# An antibody Fv against SpoVG

The site on septation protein SpoVG, from an unclassified Rhizobium, posed a mixed chemical problem. Arginines and acidic residues lay beside nonpolar patches and accessible backbone, so a binder had to cover greasy surface while satisfying charges and hydrogen-bonding groups. All structures and outcomes here were computed, and none came from an assay.

Target sequence: MKVIHIQRVPAQPGKAIRALACFDLEFSADVRMFGLKLMAAPDGRRIVYAPSANGGRRLATFSPELSATIADIANSELERAKNSHGSNPRL

Starting Fv: VH: EVQLQQSGAELVKPGASVKISCKASGYTFTKYFMNWVKQSRGKSLEWIGYIDPENGNTNYNQRFKGKATLTVDKSSSTAYIQLNSLTSEDSAVYYCARTLSKRYYAMLYWGQGTSVTVSS VL: DIVMTQTTSSLSASLGDRVTISCRASQDVFDFLNWYQQKPDGTVKLLLYYAFALASGVPSRFSGSGSGTDYSLTISNLEPEDIATYYCQQDFSGLQTFGGGTKLEIK

Here is the predicted structure of the unmutated complex.
């Protein structure tokens, strides 16, 4: 399971929860999912948000264990992107 | 088998302090947060706070800062809550409850509860 | 603080009924919503966490639904042991709050 594409979202001060990145995910050779979000909870936990349709309907749900795994993979990829000398941290 | 065994009921006078114990067994004590929850008679559950037994770090409901102090003893796998300056408003059942994990704070295992009665 | 509201404080139903208990959060909790059962003797049991996930040993007749601020617990085939008070609770902020509870009685 790996990140195909990840794009940092600029910080949004004053929000209880913040989007950190949007990303696309290859679950396996047979399954890809697009438009996931990596979120930061107020206590610093990283959470993953599945894609939503127009009108807010959730298009997928994950088991708690899979959700945690996806969040860890996405967070690790975001840290790699920071360390690759991408010179535009809006941080 | 995971078990949380709490100390017995307390009958105390206003202005006193009480310390309730919660002895954990059947799991690695430092791998999960321990919560404390208050329930007054006929009322809802009310979250007091949690403690991380690994390092002693706490997170309190603001309403209980100054009232409650959470501690642990790692060598005995025991969590404690101390309640200070007791009033009749503190009369309740107090539960300890262990999280499901450090990512999902749902309270999976609960102690049996400890009744505290503050009477004149 | 995130306020959790269970508008229905008491509910009566017949054995075998499908029962839905509602919970509203004052802001989005991003599926960090849990459901608990408290029996009349005071024992508390986790039913659901992360809005949809059954805790170990919980019968499949319990299910969760909702997103954002509006969540529900459904019991699809009411059994006598389901006499209890049901609480929702959010844990997304680290500052956790419970709903007021919904007491379920069987006619």
């Amino acid at each position: 399971m790996k990140v195909i594409h990840i794009q940092r979202v600029p910080a949004q001060p004053g929000k209880a929860i913040r989007a950190l990145a949007c990303f696309d995910l290859e679950f396996s050779a047979d399954v890809r999912m697009f438009g996931l979000k990596l979120m930061a909870a107020p206590d610093g936990r990283r959470i993953v948000y599945a894609p939503s349709a127009n009108g807010g309907r959730r298009l997928a749900t994950f088991s708690p264990e899979l959700s945690a795994t996806i969040a860890d993979i996405a967070n690790s990829e975001l840290e790699r992107a920071k360390n690759s000398h991408g010179s535009n941290p809006r941080l | 088998e995971v078990q949380l065994q709490q100390s017995g009921a307390e009958l105390v006078k206003p202005g006193a302090s009480v310390k309730i114990s919660c002895k954990a067994s059947g799991y690695t004590f430092t791998k999960y947060f321990m919560n404390w929850v208050k329930q007054s008679r006929g009322k809802s559950l009310e979250w007091i706070g949690y403690i991380d037994p690994e390092n002693g770090n706490t997170n309190y409901n603001q309403r209980f800062k100054g009232k409650a102090t959470l501690t642990v003893d790692k060598s005995s796998s025991t969590a404690y809550i101390q309640l200070n300056s007791l009033t009749s408003e503190d009369s309740a059942v107090y539960y300890c409850a262990r999280t499901l994990s450090k990512r999902y704070y749902a309270m999976l295992y609960w102690g049996q509860g400890t009744s505290v009665t503050v009477s004149s | 603080d995130i306020v959790m509201t269970q508008t229905t404080s008491s509910l009566s139903a017949s054995l075998g009924d499908r029962v839905t208990i509602s919970c509203r959060a004052s802001q989005d909790v991003f599926d960090f919503l849990n459901w608990y059962q408290q029996k009349p003797d005071g024992t508390v049991k986790l039913l659901l966490y992360y809005a949809f996930a059954l805790a170990s040993g919980v019968p499949s007749r319990f299910s969760g639904s909702g997103s954002g601020t509006d969540y529900s617990l459904t019991i699809s085939n009411l059994e006598p042991e389901d006499i209890a008070t049901y609480y929702c609770q959010q844990d997304f902020s680290g500052l956790q709050t419970f709903g007021g509870g919904t007491k379920l009685e069987i006619k």

Residues are numbered sequentially along each chain, without an antibody numbering scheme. Each design was compared with its parent, the best design up to that point.

## CDR-H3 and the light-chain loops

Design 1 carried heavy R103H/light G94L, and the predicted verdict was a large loss. Heavy Arg103 had formed a salt bridge with target Asp72, while light Gly94 had grazed target Asp43 and Arg45. The variant had no reliable pose, so lost charge and added bulk were both possible causes.

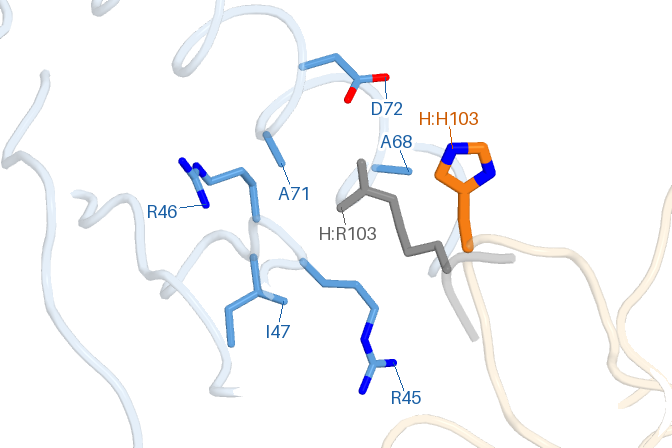
Heavy R103H near target Arg45, Ala68 and Asp72, with the old side chain gray, the new one orange and target residues blue. Throughout, dashed lines are the polar contacts of just the one model drawn; the description keeps to bonds found in a majority of the models.

In design 2, heavy K102E/light Y50N was predicted to be favorable. Light Tyr50 had only brushed the target, whereas the smaller Asn50 packed against target Tyr49 and hydrogen-bonded to it. Heavy 102 remained marginal, suggesting that the asparagine mattered more, though neither mutation was isolated. This design became the parent.

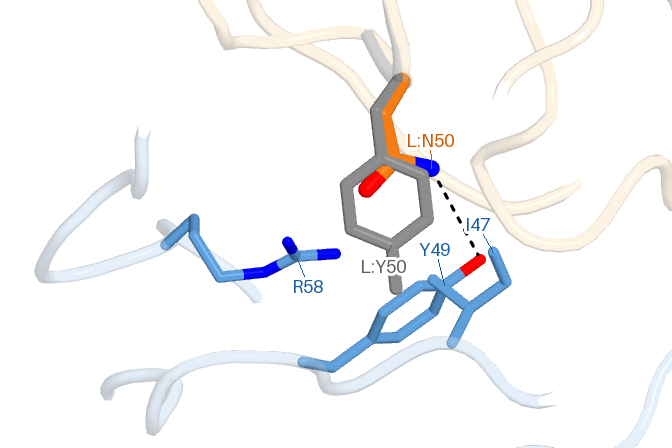
Light Y50N beside target Ile47, Tyr49 and Arg58.

Following heavy L100I/light F30L/D31N, design 3 was predicted to bind far more weakly. Heavy Leu100 had rested on target Pro64, light Phe30 on target Ile17, and light Asp31 had paired with target Arg58. No dependable pose emerged. Neutralizing that aspartate was one plausible cause, alongside the reshaped nonpolar contacts.

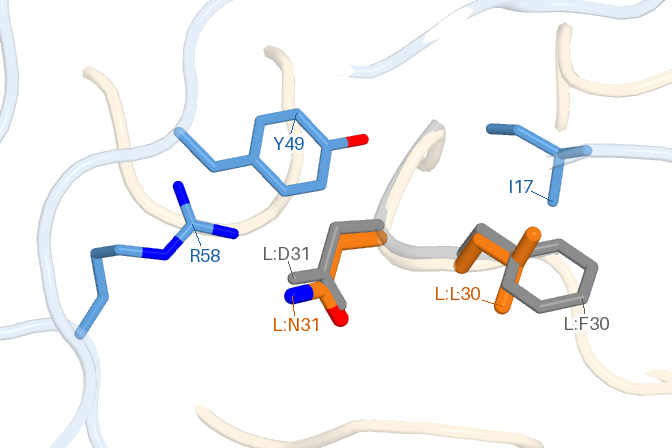
Light F30L/D31N near target Ile17, Tyr49 and Arg58.

Under heavy Y104F/light D31N/N50Y, modelled binding in design 4 was much worse. Heavy Tyr104 had hydrogen-bonded to target Ser67, which a phenylalanine side chain cannot do. The light mutations removed the acid facing target Arg58 and the amide facing target Tyr49. Without a credible pose, their shares remained unclear.

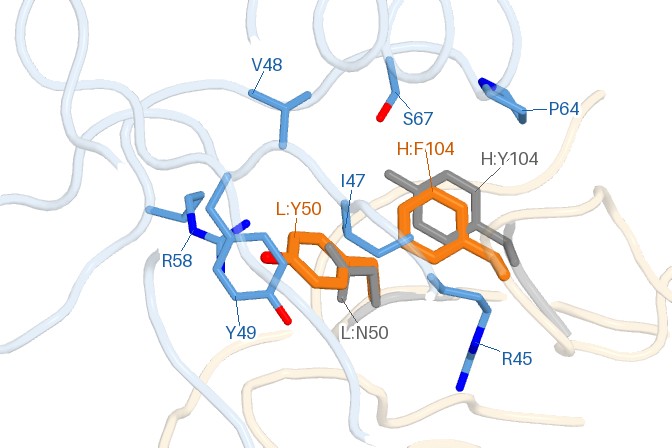
Heavy Y104F/light N50Y with target Ile47, Tyr49, Pro64 and Ser67.

## The target helix and neighboring strand

In design 5, the heavy T30D/light Y49F/D91Y variant, predicted recognition was far poorer. Heavy Thr30 had made no steady contact. Light Tyr49, a framework residue, had hydrogen-bonded to the backbone of target Phe62, and light Asp91 had made a backbone hydrogen bond with target Arg45. Losing the hydroxyl or crowding the arginine may explain why no pose settled.

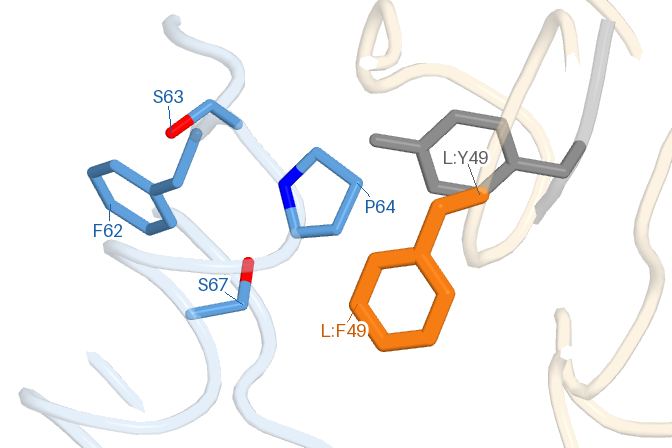
Light Y49F beside target Phe62, Ser63 and Pro64.

Design 6, heavy R103S/light Y49T/N50G, was flagged for a large predicted affinity loss. The original residues had reached target Asp72, Pro64 and Tyr49, respectively. All the replacements were smaller and probably fell short of those partners, although the model offered no trustworthy pose to inspect.

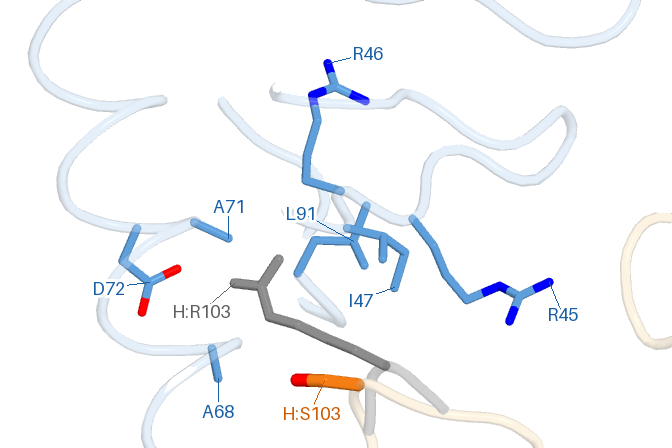
Heavy R103S near target Arg46, Ala68 and Asp72.

For light F32L/D91P in design 7, the computed verdict was a severe loss, with no convincing pose. Light Phe32 had packed among target Ile17, Ala41, Arg45 and Ile47. Proline lacks a backbone NH and restricts loop shape, so it may have disturbed the hydrogen bond between light 91 and target Arg45.

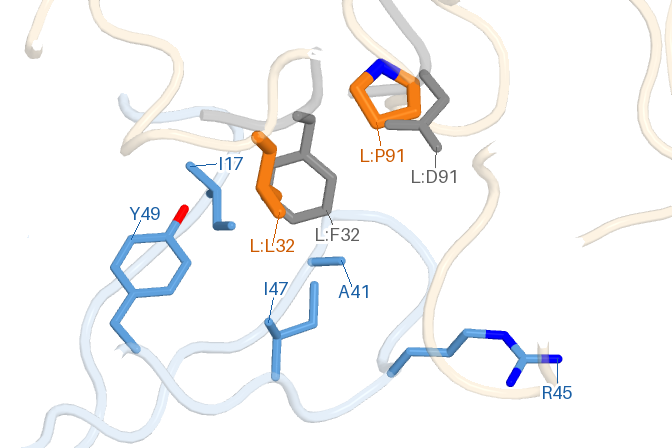
Light F32L/D91P among target Ile17, Ala41, Arg45 and Ile47.

## CDR-L2 and the arginine-bearing loops

Heavy E102H/light N50V, design 8, was unfavorable in the prediction. Heavy His102 gained a hydrogen bond to target Asp72, but light Val50, lacking a polar side chain, lost hold of target Tyr49. Heavy Arg103 also gave up its backbone bond with target Arg45. The new bond apparently did not compensate.

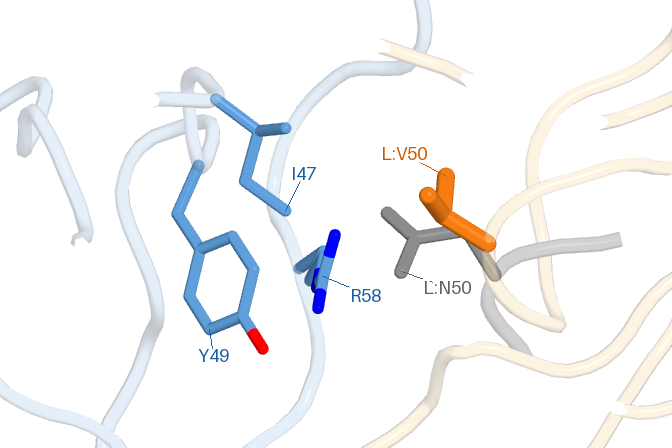
Light N50V near target Ile47, Tyr49 and Arg58.

With light F52L/A55S, design 9 was expected to bind more strongly. Light Leu52 packed on target Arg58 as phenylalanine had, and light 55 stayed out of steady contact. Light Asn50 gained a backbone hydrogen bond with that arginine, hinting at a subtle loop adjustment. Both mutations passed into the new parent.

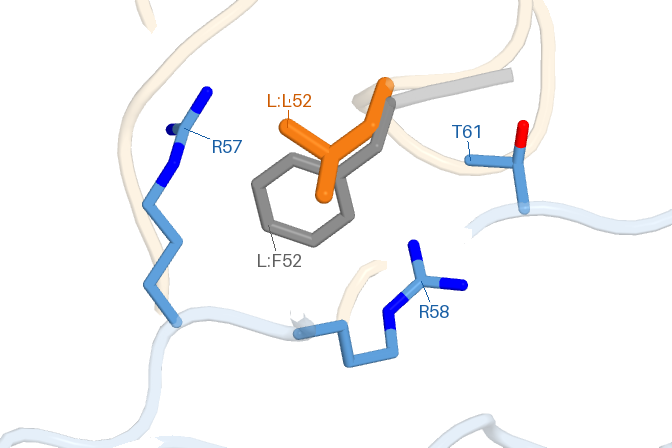
Light F52L beside target Arg57, Arg58 and Thr61.

Under heavy Y105I/light S56N, predicted binding in design 10 was far worse, and the pose was uncertain. Heavy Tyr105 had lain against target Arg45, while light Ser56 had no stable partner. A flat aromatic ring suits arginine's planar end better than branched isoleucine does, making the heavy mutation the likelier cause.

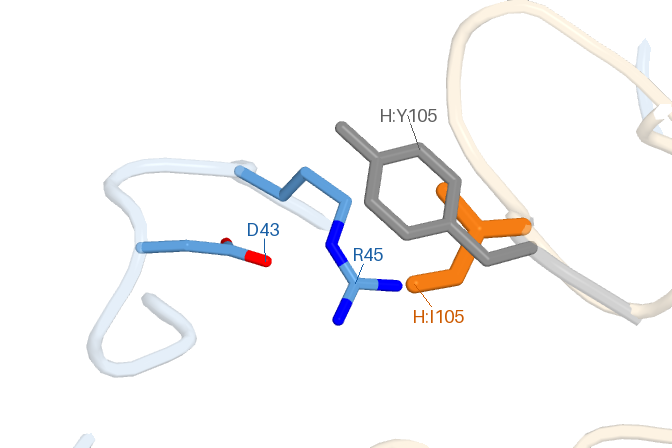
Heavy Y105I near target Asp43 and Arg45.

In the light F32A/N50Y/L52F variant, design 11, computed recognition was much poorer. Light 50 and 52 regained their starting residues, sacrificing the asparagine that bonded to target Tyr49 and Arg58. Alanine at light 32 probably left a gap over target Ile47, but no reliable pose confirmed it.

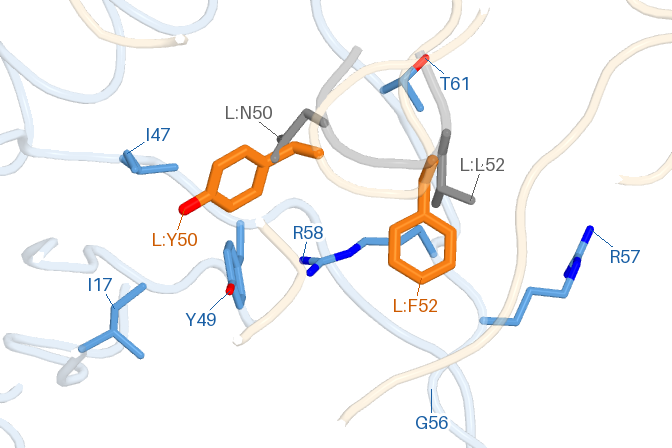
Light N50Y/L52F with target Tyr49, Arg58 and Thr61.

## Aromatic contacts across the site

Design 12, heavy Y105E/light F92L, drew a flag for a large predicted drop in affinity. Heavy Tyr105 had covered target Arg45, and light Phe92 had covered target Pro42. Glutamate might have paired with the arginine, yet no firm pose appeared. Lost ring packing or repulsion from target Asp43 could have been responsible.

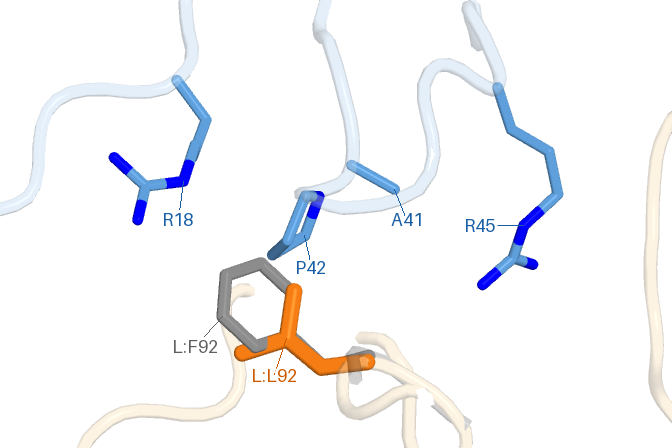
Light F92L near target Ala41, Pro42 and Arg45.

Design 13 combined heavy Y104L/light F32H/L52G, and the modelled verdict was a major loss, without a dependable pose. Heavy Tyr104 had spanned target Ile47, Pro64 and Ser67. Shrinking it, making light 32 polar and deleting the light 52 side chain from target Arg58 probably weakened packing across the site.

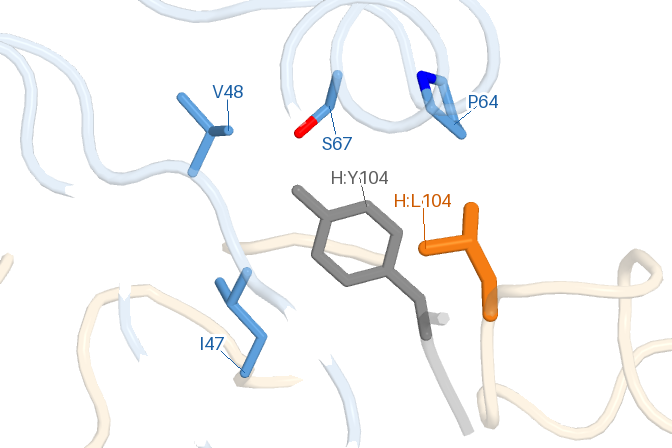
Heavy Y104L beside target Ile47, Pro64 and Ser67.

Light D31N/N50Y/L52F, design 14, was predicted to be strongly unfavorable and gave no credible pose. The tyrosine and phenylalanine had both been accommodated in the starting design. That cast suspicion on D31N, which removed the charge pairing with target Arg58, although it was never tested alone.

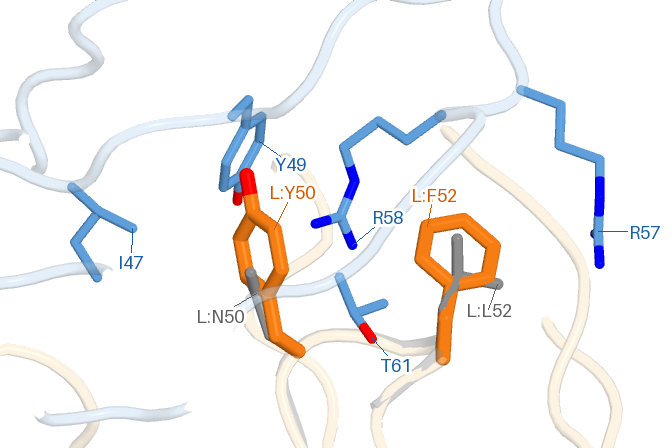
Light N50Y/L52F near target Tyr49, Arg57 and Arg58.

## The CDR-H3 tip and the light-chain surface

Following heavy R103H/light F32L, design 15 was predicted to bind more weakly. Heavy His103 packed on target Arg46 and bonded to its backbone, but the salt bridge to target Asp72 vanished. Heavy Glu102 now sat near that aspartate, probably repelling it. Light Leu32 kept only target Ile47 from the phenylalanine's contacts.

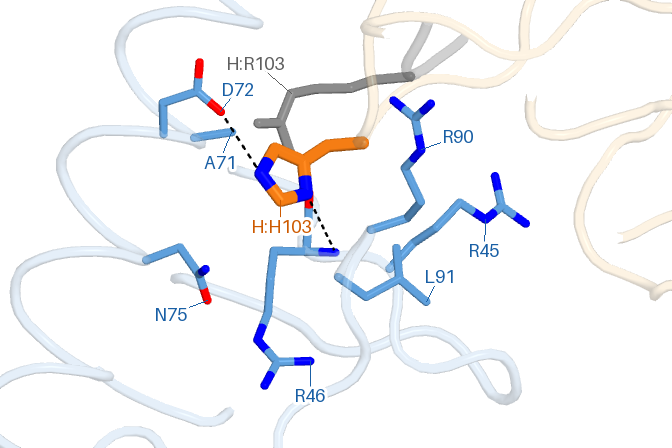
Heavy R103H with target Arg45, Arg46 and Asp72.

Under heavy E102K/R103H, modelled binding in design 16 was better, and it became the parent. Heavy His103 packed on target Arg45 and Arg46, while heavy Tyr104 bonded to the backbone of target Val48 and light Tyr49 to that of target Ser63. Restoring heavy Lys102 plausibly avoided the repulsion seen in design 15, though that design also differed at light 32.

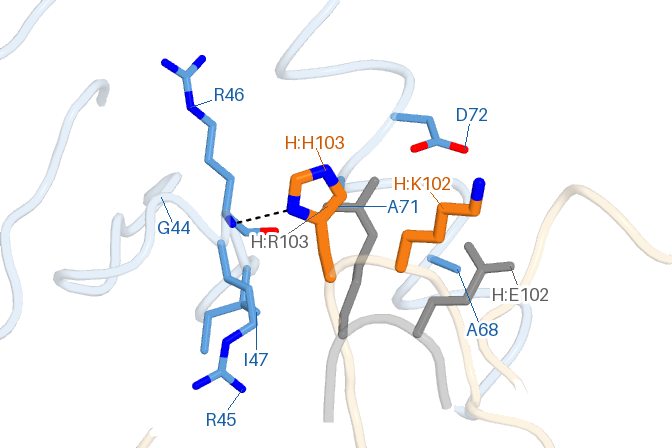
Heavy E102K/R103H near target Arg45, Arg46 and Asp72.

In design 17, the light F32L/L52F/S56N variant, predicted recognition was better, and all three mutations were kept. Light Asn56 packed on target Pro64 and hydrogen-bonded to target Glu65, where serine had scarcely reached the helix. Light Leu32 retained only target Ile47, and light Phe52 still covered target Arg58. The asparagine offered the clearest explanation, but its effect was not isolated.

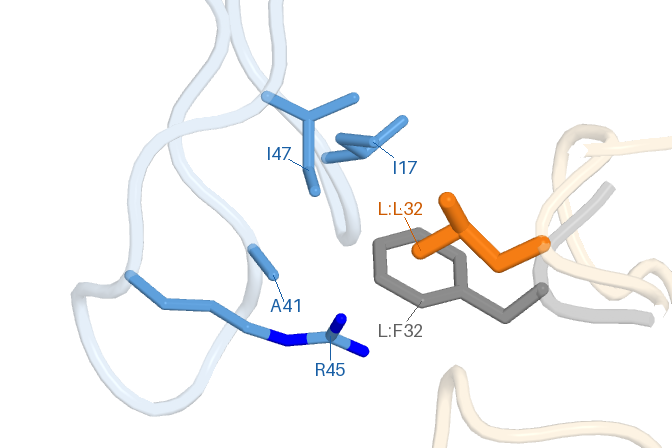
Light F32L among target Ile17, Ala41, Arg45 and Ile47.

## What this target wants

Design 17 was the overall best, with a confidently modelled interface and far better predicted binding than the start. It retained heavy R103H and light F32L/Y50N/A55S/S56N.

Final Fv: VH: EVQLQQSGAELVKPGASVKISCKASGYTFTKYFMNWVKQSRGKSLEWIGYIDPENGNTNYNQRFKGKATLTVDKSSSTAYIQLNSLTSEDSAVYYCARTLSKHYYAMLYWGQGTSVTVSS VL: DIVMTQTTSSLSASLGDRVTISCRASQDVFDLLNWYQQKPDGTVKLLLYNAFALSNGVPSRFSGSGSGTDYSLTISNLEPEDIATYYCQQDFSGLQTFGGGTKLEIK

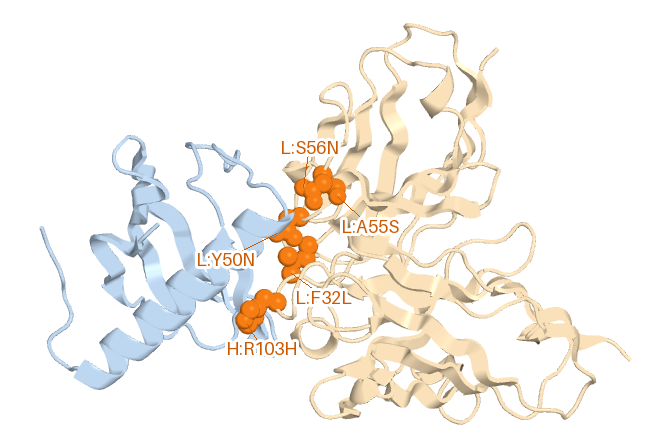
The final complex, with the target pale blue, the binder pale orange and side chains that differ from the start as orange spheres.

The predictions favored tyrosines that combined packing with hydrogen bonding: heavy Tyr104 between target Ile47 and the helix, heavy Tyr105 at target Asp43 and Arg45, and light Tyr49 along target Phe62 to Ser67. They favored acids at light 31 and 91, facing target Arg58 and Arg45, and rings at light 30 and 92, covering target Ala16, Ile17 and Pro42.

Light 32 and 52 accepted either leucine or phenylalanine, depending on their neighbors. Asparagine was favored at light 50 and, in the final setting, at light 56. Histidine at heavy 103 was favored alongside heavy Lys102, even without a salt bridge to target Asp72.

The predictions argued against neutralizing light Asp31, replacing the interface tyrosines, stripping light 32 or 52 down to a tiny residue, or placing an acid beside target Asp72. Because every design combined mutations, these preferences remained inferences from the pattern as a whole.